User: The target is a DUF2703 domain-containing protein from the Bacteroidota/Chlorobiota group: MVRVEVQYFRGCPNSDEMIRQVKEAIKDLDGVEYNEVLIETEELARKYGFRGSPTLLINGKDFEGMPIPPLASLSCRVYIKGLPTIEQIREKISSILENK

The starting design is a 67-residue minibinder: GNQNELLSAYYSPEEVRRLMRRQQRKAYRKVRESGLSERDRRRIRRLIARGLFQEAYQYMRRKKEQQ

Folding the sequences together gives this model.
């Protein structure tokens, strides 16, 4: 079972698109548990170690390798090269499923 | 990077929108100069409009390699 989680804040660009990308990537995969976590307050941001919206975690690890920030806040995240592709997301998850 | 960069990956919605607009302008220029067919350029532009830059560039690279 691979846990896939998108943490997001509605006010940020890319949040809806990340969710769409992830859902498309996993739609034909078995053994995936998918969750969306709405981070709407500074308290929740601190609780989750929020890296900014959107954040994709696979088995608790950030897809881009970004560490939990020392001072989490309710903020937006920049993807300098753009959001990960459907193919990149699917390949990572499938690799984990295959190695189990 | 500087200390502020290490302590903050955090941006306001407007800062991200501004950065995305800049990224889009660069990406649209690359498509315009790509030499690809209008069909391919149209598909790539739709990806750019959605902010899917990595998919757009991967598609562009694959199509250039086929020429």
């Amino acid at each position: 079972m691979v846990r896939v989680e998108v943490q997001y804040f509605r006010g940020c660009p890319n949040s809806d698109e990340m969710i769409r990308q992830v859902k498309e990537a996993i739609k034909d995969l078995d053994g995936v548990e998918y969750n969306e976590v709405l981070i709407e307050t500074e308290e929740l941001a601190r609780k989750y170690g929020f890296r900014g919206s959107p954040t994709l975690l696979i088995n608790g690890k950030d897809f881009e390798g970004m560490p939990i920030p020392p001072l989490a806040s309710l903020s937006c995240r920049v993807y300098i090269k753009g959001l990960p592709t459907i193919e990149q997301i699917r390949e990572k998850i499938s690799s984990i499923l295959e190695n189990k | 990077g500087n200390q502020n960069e290490l302590l903050s990956a955090y941006y306001s919605p407007e800062e991200v929108r501004r950065l995305m607009r800049r990224q889009q302008r660069k990406a649209y220029r690359k498509v315009r100069e790509s030499g690809l067919s209008e069909r391919d350029r149209r598909r790539i532009r739709r990806l750019i409009a959605r902010g899917l830059f990595q998919e757009a560039y991967q598609y562009m690279r694959r199509k250039k390699e086929q020429q």

Where do they meet?

Reply: The binder's first loop and second helix lie along target loops carrying P13, N14 and C76 to I80. Binder residues 50 to 55 meet target E17, Q21 and the stretch from K81 to Q88. All structures and outcomes here are computed, with no experimental check.

User: Each trial is compared with the baseline, the best design so far. What do the binder mutations Y11S and M20P do?

Reply: The pair comes out far behind in the prediction, with no reliable placement. Y11 lies against target C76 and V78, and M20 against target N14. Serine loses the ring, and proline tends to break helices, so either could be responsible.

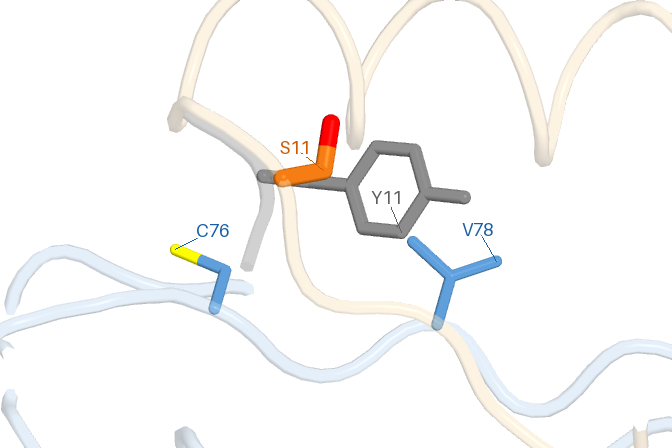
Y11S beside target C76 and V78, with the old side chain gray, the new one orange and target residues blue. Throughout, dashed lines are the polar contacts of just the one model drawn; the description keeps to bonds found in a majority of the models.

User: What about Y10Q with P13G?

Reply: Predicted affinity is far lower, and the binder's position becomes uncertain. Y10 hydrogen-bonds to the target's L71 backbone, while binder P13 rests on target G11 and C76. Glycine may loosen the start of the second helix.

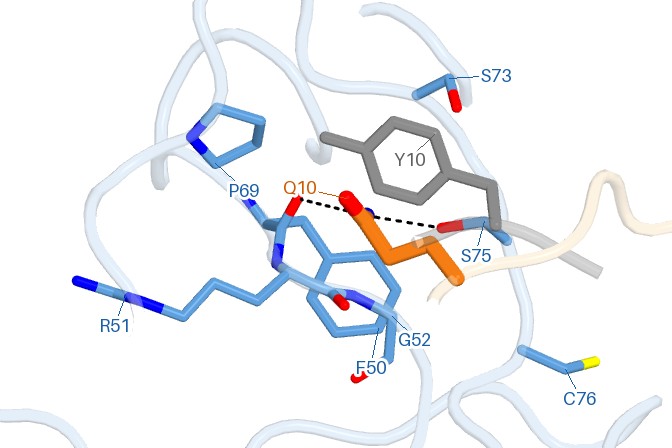
Y10Q near target P69, S73, S75 and C76.

User: And Y10R with E55S?

Reply: This is a much poorer predicted binder, with no dependable pose. Besides replacing Y10, it shortens E55 in the fourth helix, which hydrogen-bonds to target Q21 and the I86 backbone. Serine probably cannot reach both.

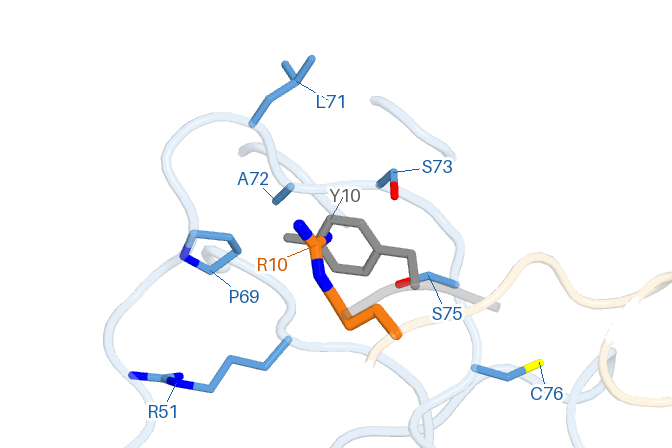
Y10R near target L71, S73, S75 and C76.

User: How do L52I and Q54R fare?

Reply: They come out far behind in the prediction, which settles on no clear complex. Loop residue L52 leans on target E17 and Q21. Q54 hydrogen-bonds to target Q88 and the G82 and L83 backbone, an arrangement the longer, charged arginine may not reproduce.

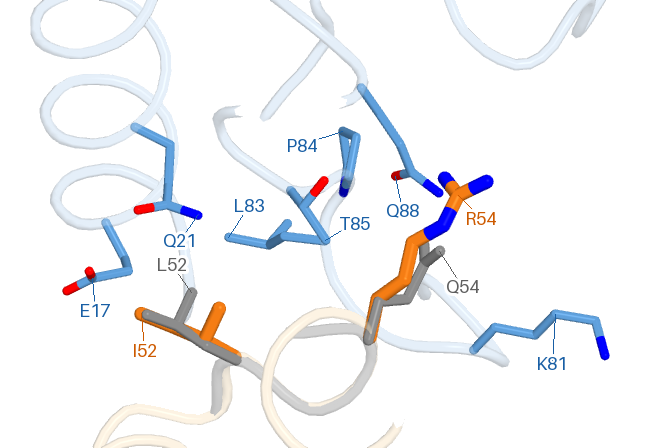
Q54R and L52I laid onto the baseline pose, near target E17, Q21, K81 and Q88.

User: What happens with L19Q and E33R?

Reply: The variant is predicted to bind more tightly and becomes the baseline. Both mutations sit in the second helix. Glutamine touches target V78 as leucine does, and position 33 has no lasting target contact either way, so the contacts leave the gain unexplained.

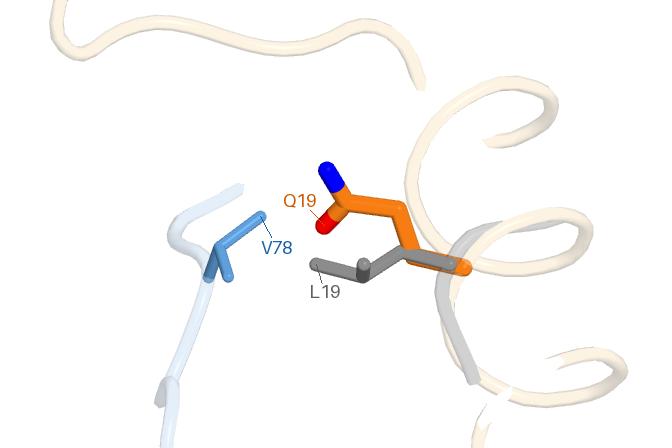
L19Q beside target V78.

User: And Q58A with E65R?

Reply: Predicted affinity is higher, so both are carried forward. In the fourth helix, Q58 only grazes target T85, E87 and Q88, while A58 and either residue at 65 stay clear. Alanine's preference for helices or the added positive charge might help, but no new contact accounts for it.

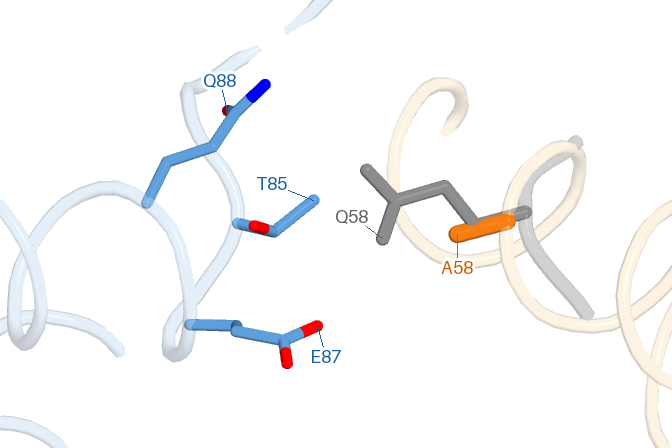
Q58A near target T85, E87 and Q88.

User: What do L52F and E55D do?

Reply: The design is predicted to bind much more weakly, and its placement is unreliable. Phenylalanine adds bulk where L52 meets target E17 and Q21. Aspartate keeps the charge of E55 but may be too short to link target Q21 and I86.

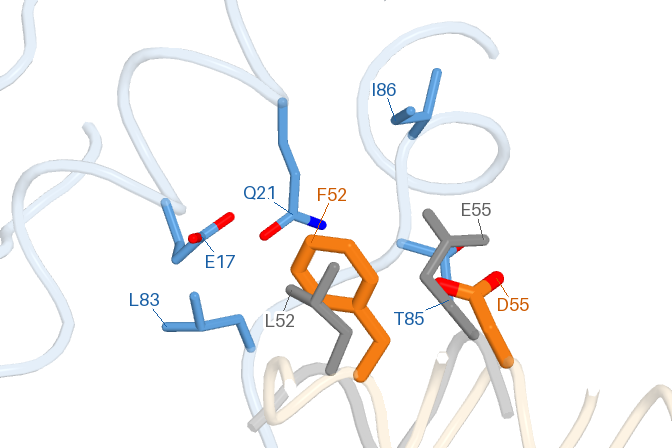
E55D and L52F near target E17, Q21, T85 and I86.

User: How about V16M with Q54F?

Reply: It is a far poorer predicted binder, without a trustworthy pose. V16 fits against target P13 and C76, where methionine may be too long. Phenylalanine's side chain cannot make the hydrogen bonds of Q54 to the target's G82, L83 and Q88.

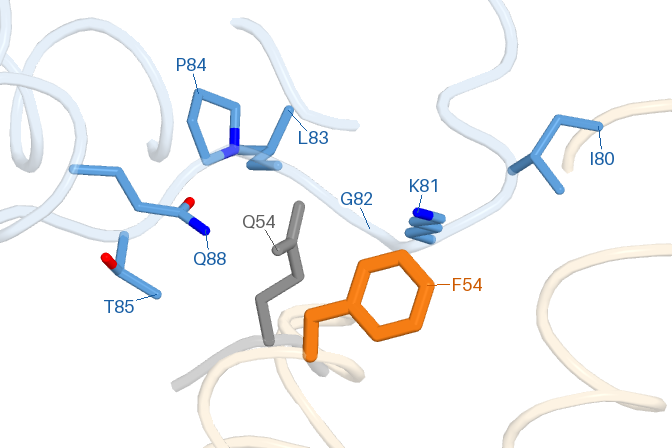
Q54F laid onto the baseline pose, near target K81, G82, L83 and Q88.

User: And Y10V with Y11V?

Reply: They come out behind in the prediction. Y10 contacts target P69, L71 and S75, whereas V10 only brushes the surface and loses the hydrogen bond to L71. V11 keeps the backbone bond to target C76 and the V78 contact. Binder L6 and S8 newly reach target E64, and binder L7 bonds to target I80, evidently without making up the loss.

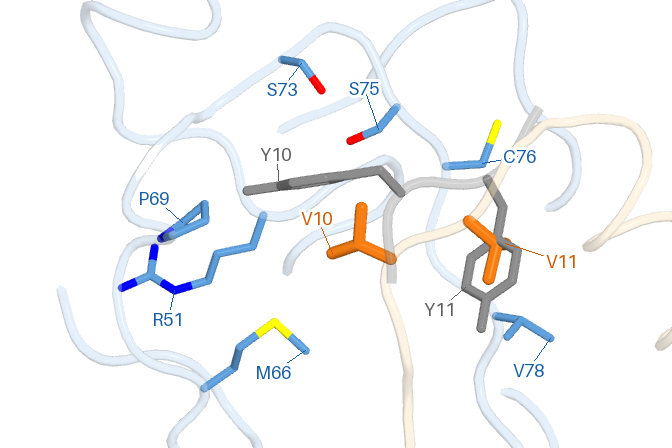
Y10V and Y11V near target P69, S75, C76 and V78.

User: What about R17T and E55L?

Reply: Predicted affinity is much lower, with no clear docking position. Binder R17 only skims target G11 and P13. Leucine cannot replace the side-chain hydrogen bonds of E55, which makes it the likelier cause.

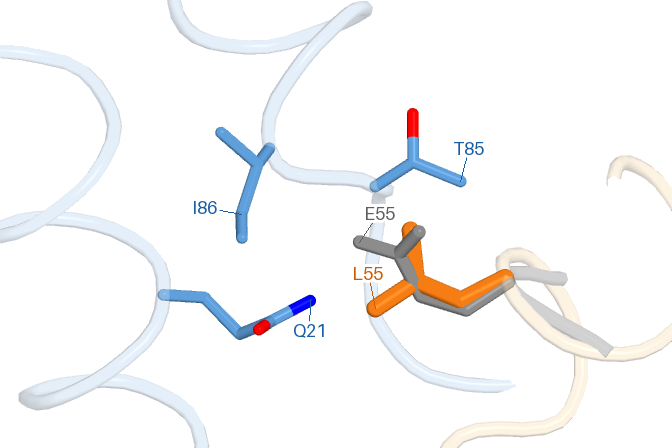
E55L laid onto the baseline pose, near target Q21, T85 and I86.

User: How do R50I and E55N do?

Reply: This pair comes out far behind in the prediction, and the pose is uncertain. Isoleucine cannot form the salt bridge that R50, in the third helix, makes with target E17. Asparagine also takes length and charge from position 55.

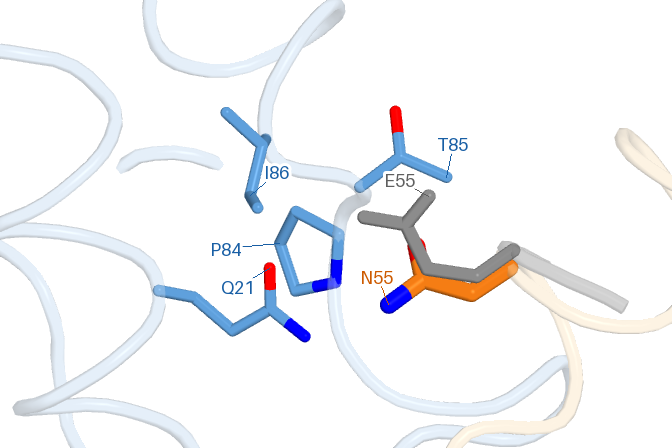
E55N near target Q21, T85 and I86.

User: And M20R with L52F?

Reply: The variant is predicted to bind far more weakly and finds no convincing placement. Arginine brings a charge to where M20 covers target P13 and N14, while phenylalanine may crowd target E17 and Q21. Their effects cannot be separated.

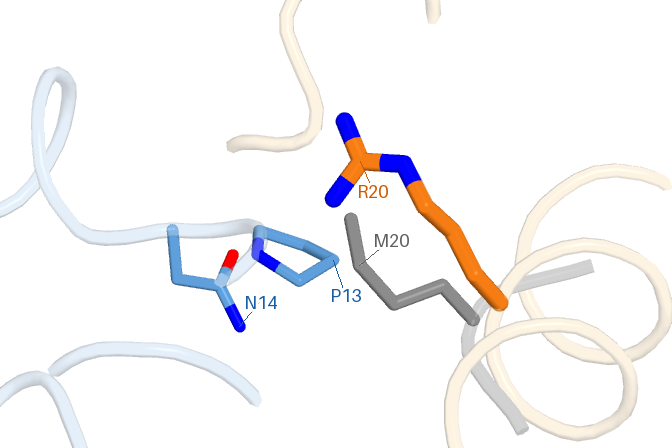
M20R laid onto the baseline pose, beside target P13 and N14.

User: What do R17A and E55S give?

Reply: They give a much poorer predicted binder, again with no dependable pose. Binder R17 has little target contact to lose. Serine at 55 has now fared badly with different partners, suggesting that the bonds to target Q21 and I86 matter.

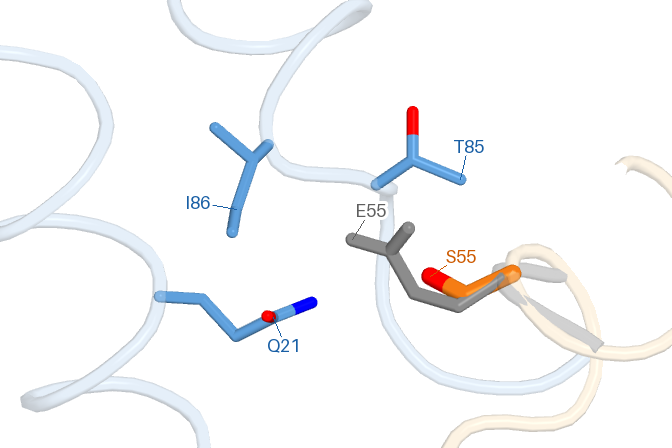
E55S near target Q21, T85 and I86.

User: What about Y11E with Q23F?

Reply: Predicted affinity is far lower. E11 retains the backbone bond to target C76 but puts a charge against the nonpolar V78. F23, in the second helix, loses glutamine's hydrogen bond to the target's I80 backbone and makes only glancing contact. Either change could be costly.

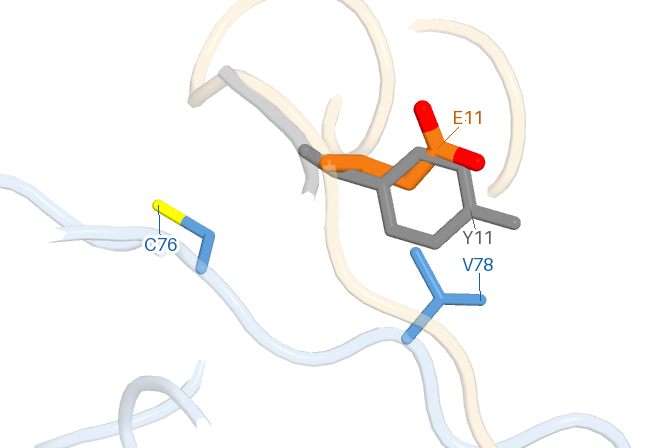
Y11E beside target C76 and V78.

User: And L6M with Q19I?

Reply: The pair comes out ahead in the prediction and becomes the baseline. Q19 by now only brushes target V78, while I19 sits against it, a natural match of nonpolar side chains. Position 6, in the first helix, has no persistent target contact before or after. That points to isoleucine without isolating it, and the earlier gain with L19Q shows that nonpolar character is not the whole story.

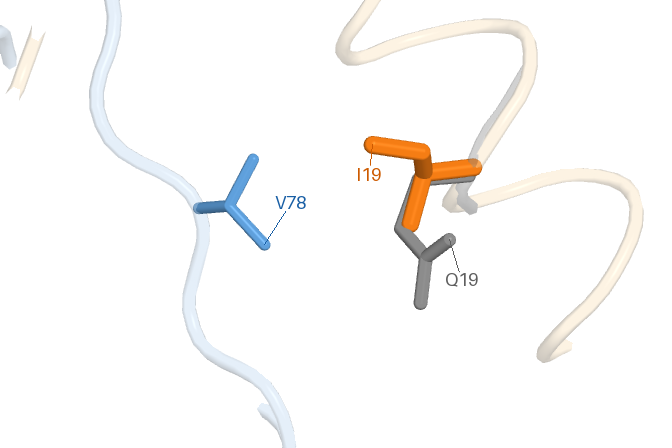
Q19I beside target V78.

User: How do R50K and E55N fare?

Reply: The design is predicted to bind much more weakly. K50 still touches target E17 but loses the salt bridge despite keeping its charge. N55 stays against target T85 without the hydrogen bonds to Q21 and I86. Both replacements may simply lack the reach.

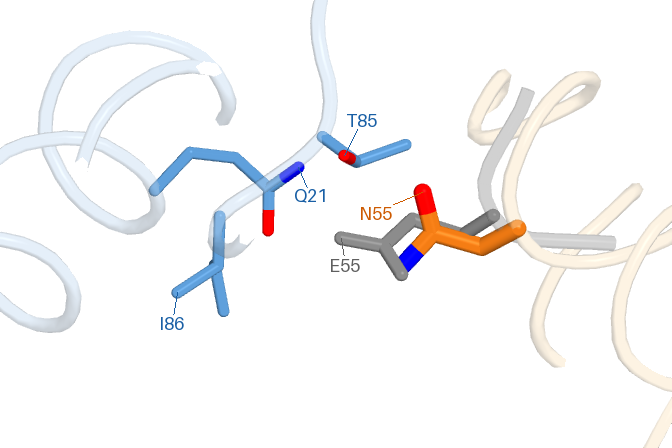
E55N beside target Q21, T85 and I86.

User: What happens with A9V and Y11F?

Reply: Predicted affinity is about the same, so the baseline stays. Loop residue A9 rests on target M66, which V9 only grazes. F11 preserves the backbone bond to target C76 and the V78 contact, so the tyrosine hydroxyl appears dispensable.

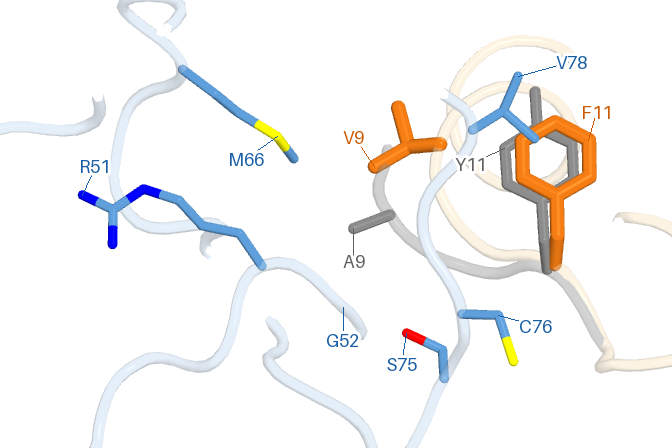
Y11F and A9V near target M66, C76 and V78.

User: And Y11F with F53H?

Reply: This combination comes out far behind in the prediction. F11 keeps its contacts and is tolerated alongside A9V, so suspicion falls on the more polar histidine. H53 still touches target G82, as F53 does, but binder Q54 no longer packs there, and binder R50 comes close to the like-charged target R20. The fourth helix may sit less well.

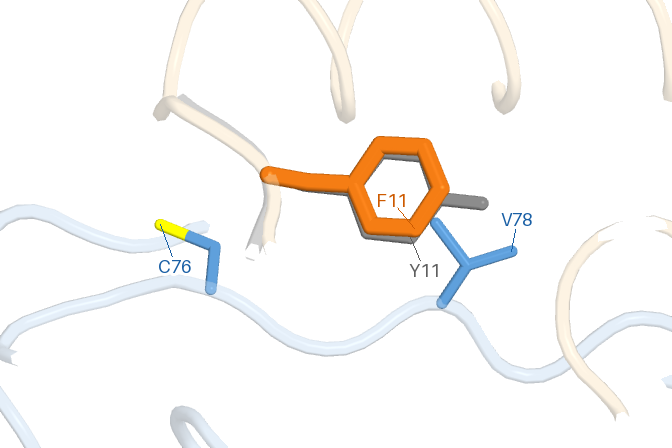
Y11F beside target C76 and V78.

User: What about Y10E with E55Q?

Reply: It is a far poorer predicted binder. In this baseline Y10 only skims the target around S73 and S75, as does E10. Q55 keeps the bond to target Q21 and the T85 contact, but loses the bond to the I86 backbone. Length alone thus seems insufficient at 55, though the new charge at 10 may also contribute.

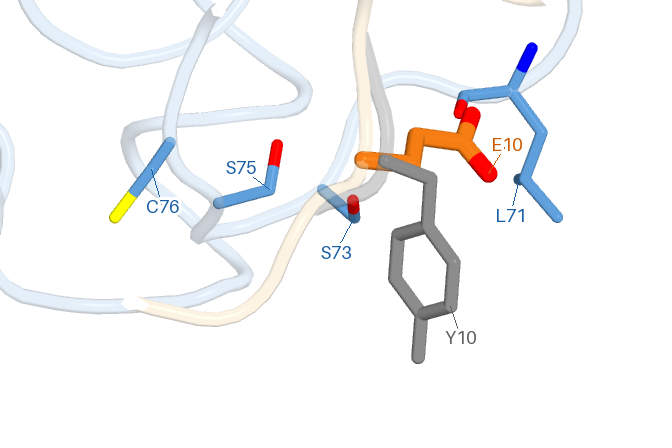
Y10E near target L71, S73, S75 and C76.

User: Which design is best overall?

Reply: It is the one carrying L6M, L19I, E33R, Q58A and E65R, with position 19 changed by way of glutamine. It is predicted to bind far more tightly than the start, and its modelled interface is well defined.

Its sequence is: GNQNEMLSAYYSPEEVRRIMRRQQRKAYRKVRRSGLSERDRRRIRRLIARGLFQEAYAYMRRKKRQQ

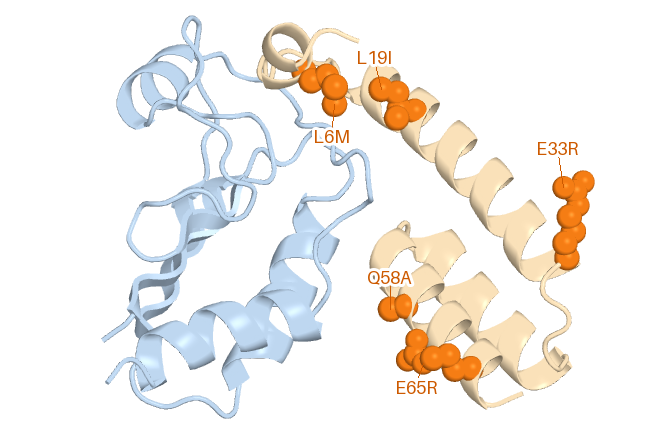
The final complex, with the target pale blue, the binder pale orange and side chains that differ from the start as orange spheres.

User: What does this target want from a binder?

Reply: The predictions favor keeping the cluster at binder positions 50 to 55. That means arginine at 50 for target E17, leucine at 52 against target Q21, and phenylalanine at 53 on target G82. It also means glutamine at 54 for the target's G82 and L83 backbone and Q88, and glutamate at 55 linking target Q21 to the I86 backbone.

Along the other patch, they favor an aromatic residue at binder position 11, touching target V78 while its backbone pairs with C76, and isoleucine at 19, also on V78. Binder P13, V16 and M20 supply nonpolar contact around target G11, P13, N14 and C76, and binder Q23 hydrogen-bonds to the target's Y79 and I80 backbone. Tyrosine is the safest choice at 10.

Because mutations come in pairs, these individual preferences are inferences. The predictions argue against proline or glycine substitutions in the second helix, new charges on nonpolar contacts, and even conservative swaps in the 50 to 55 cluster, above all at E55. The gains come from changes at position 19 and at or beyond the edge of the interface, with that cluster intact.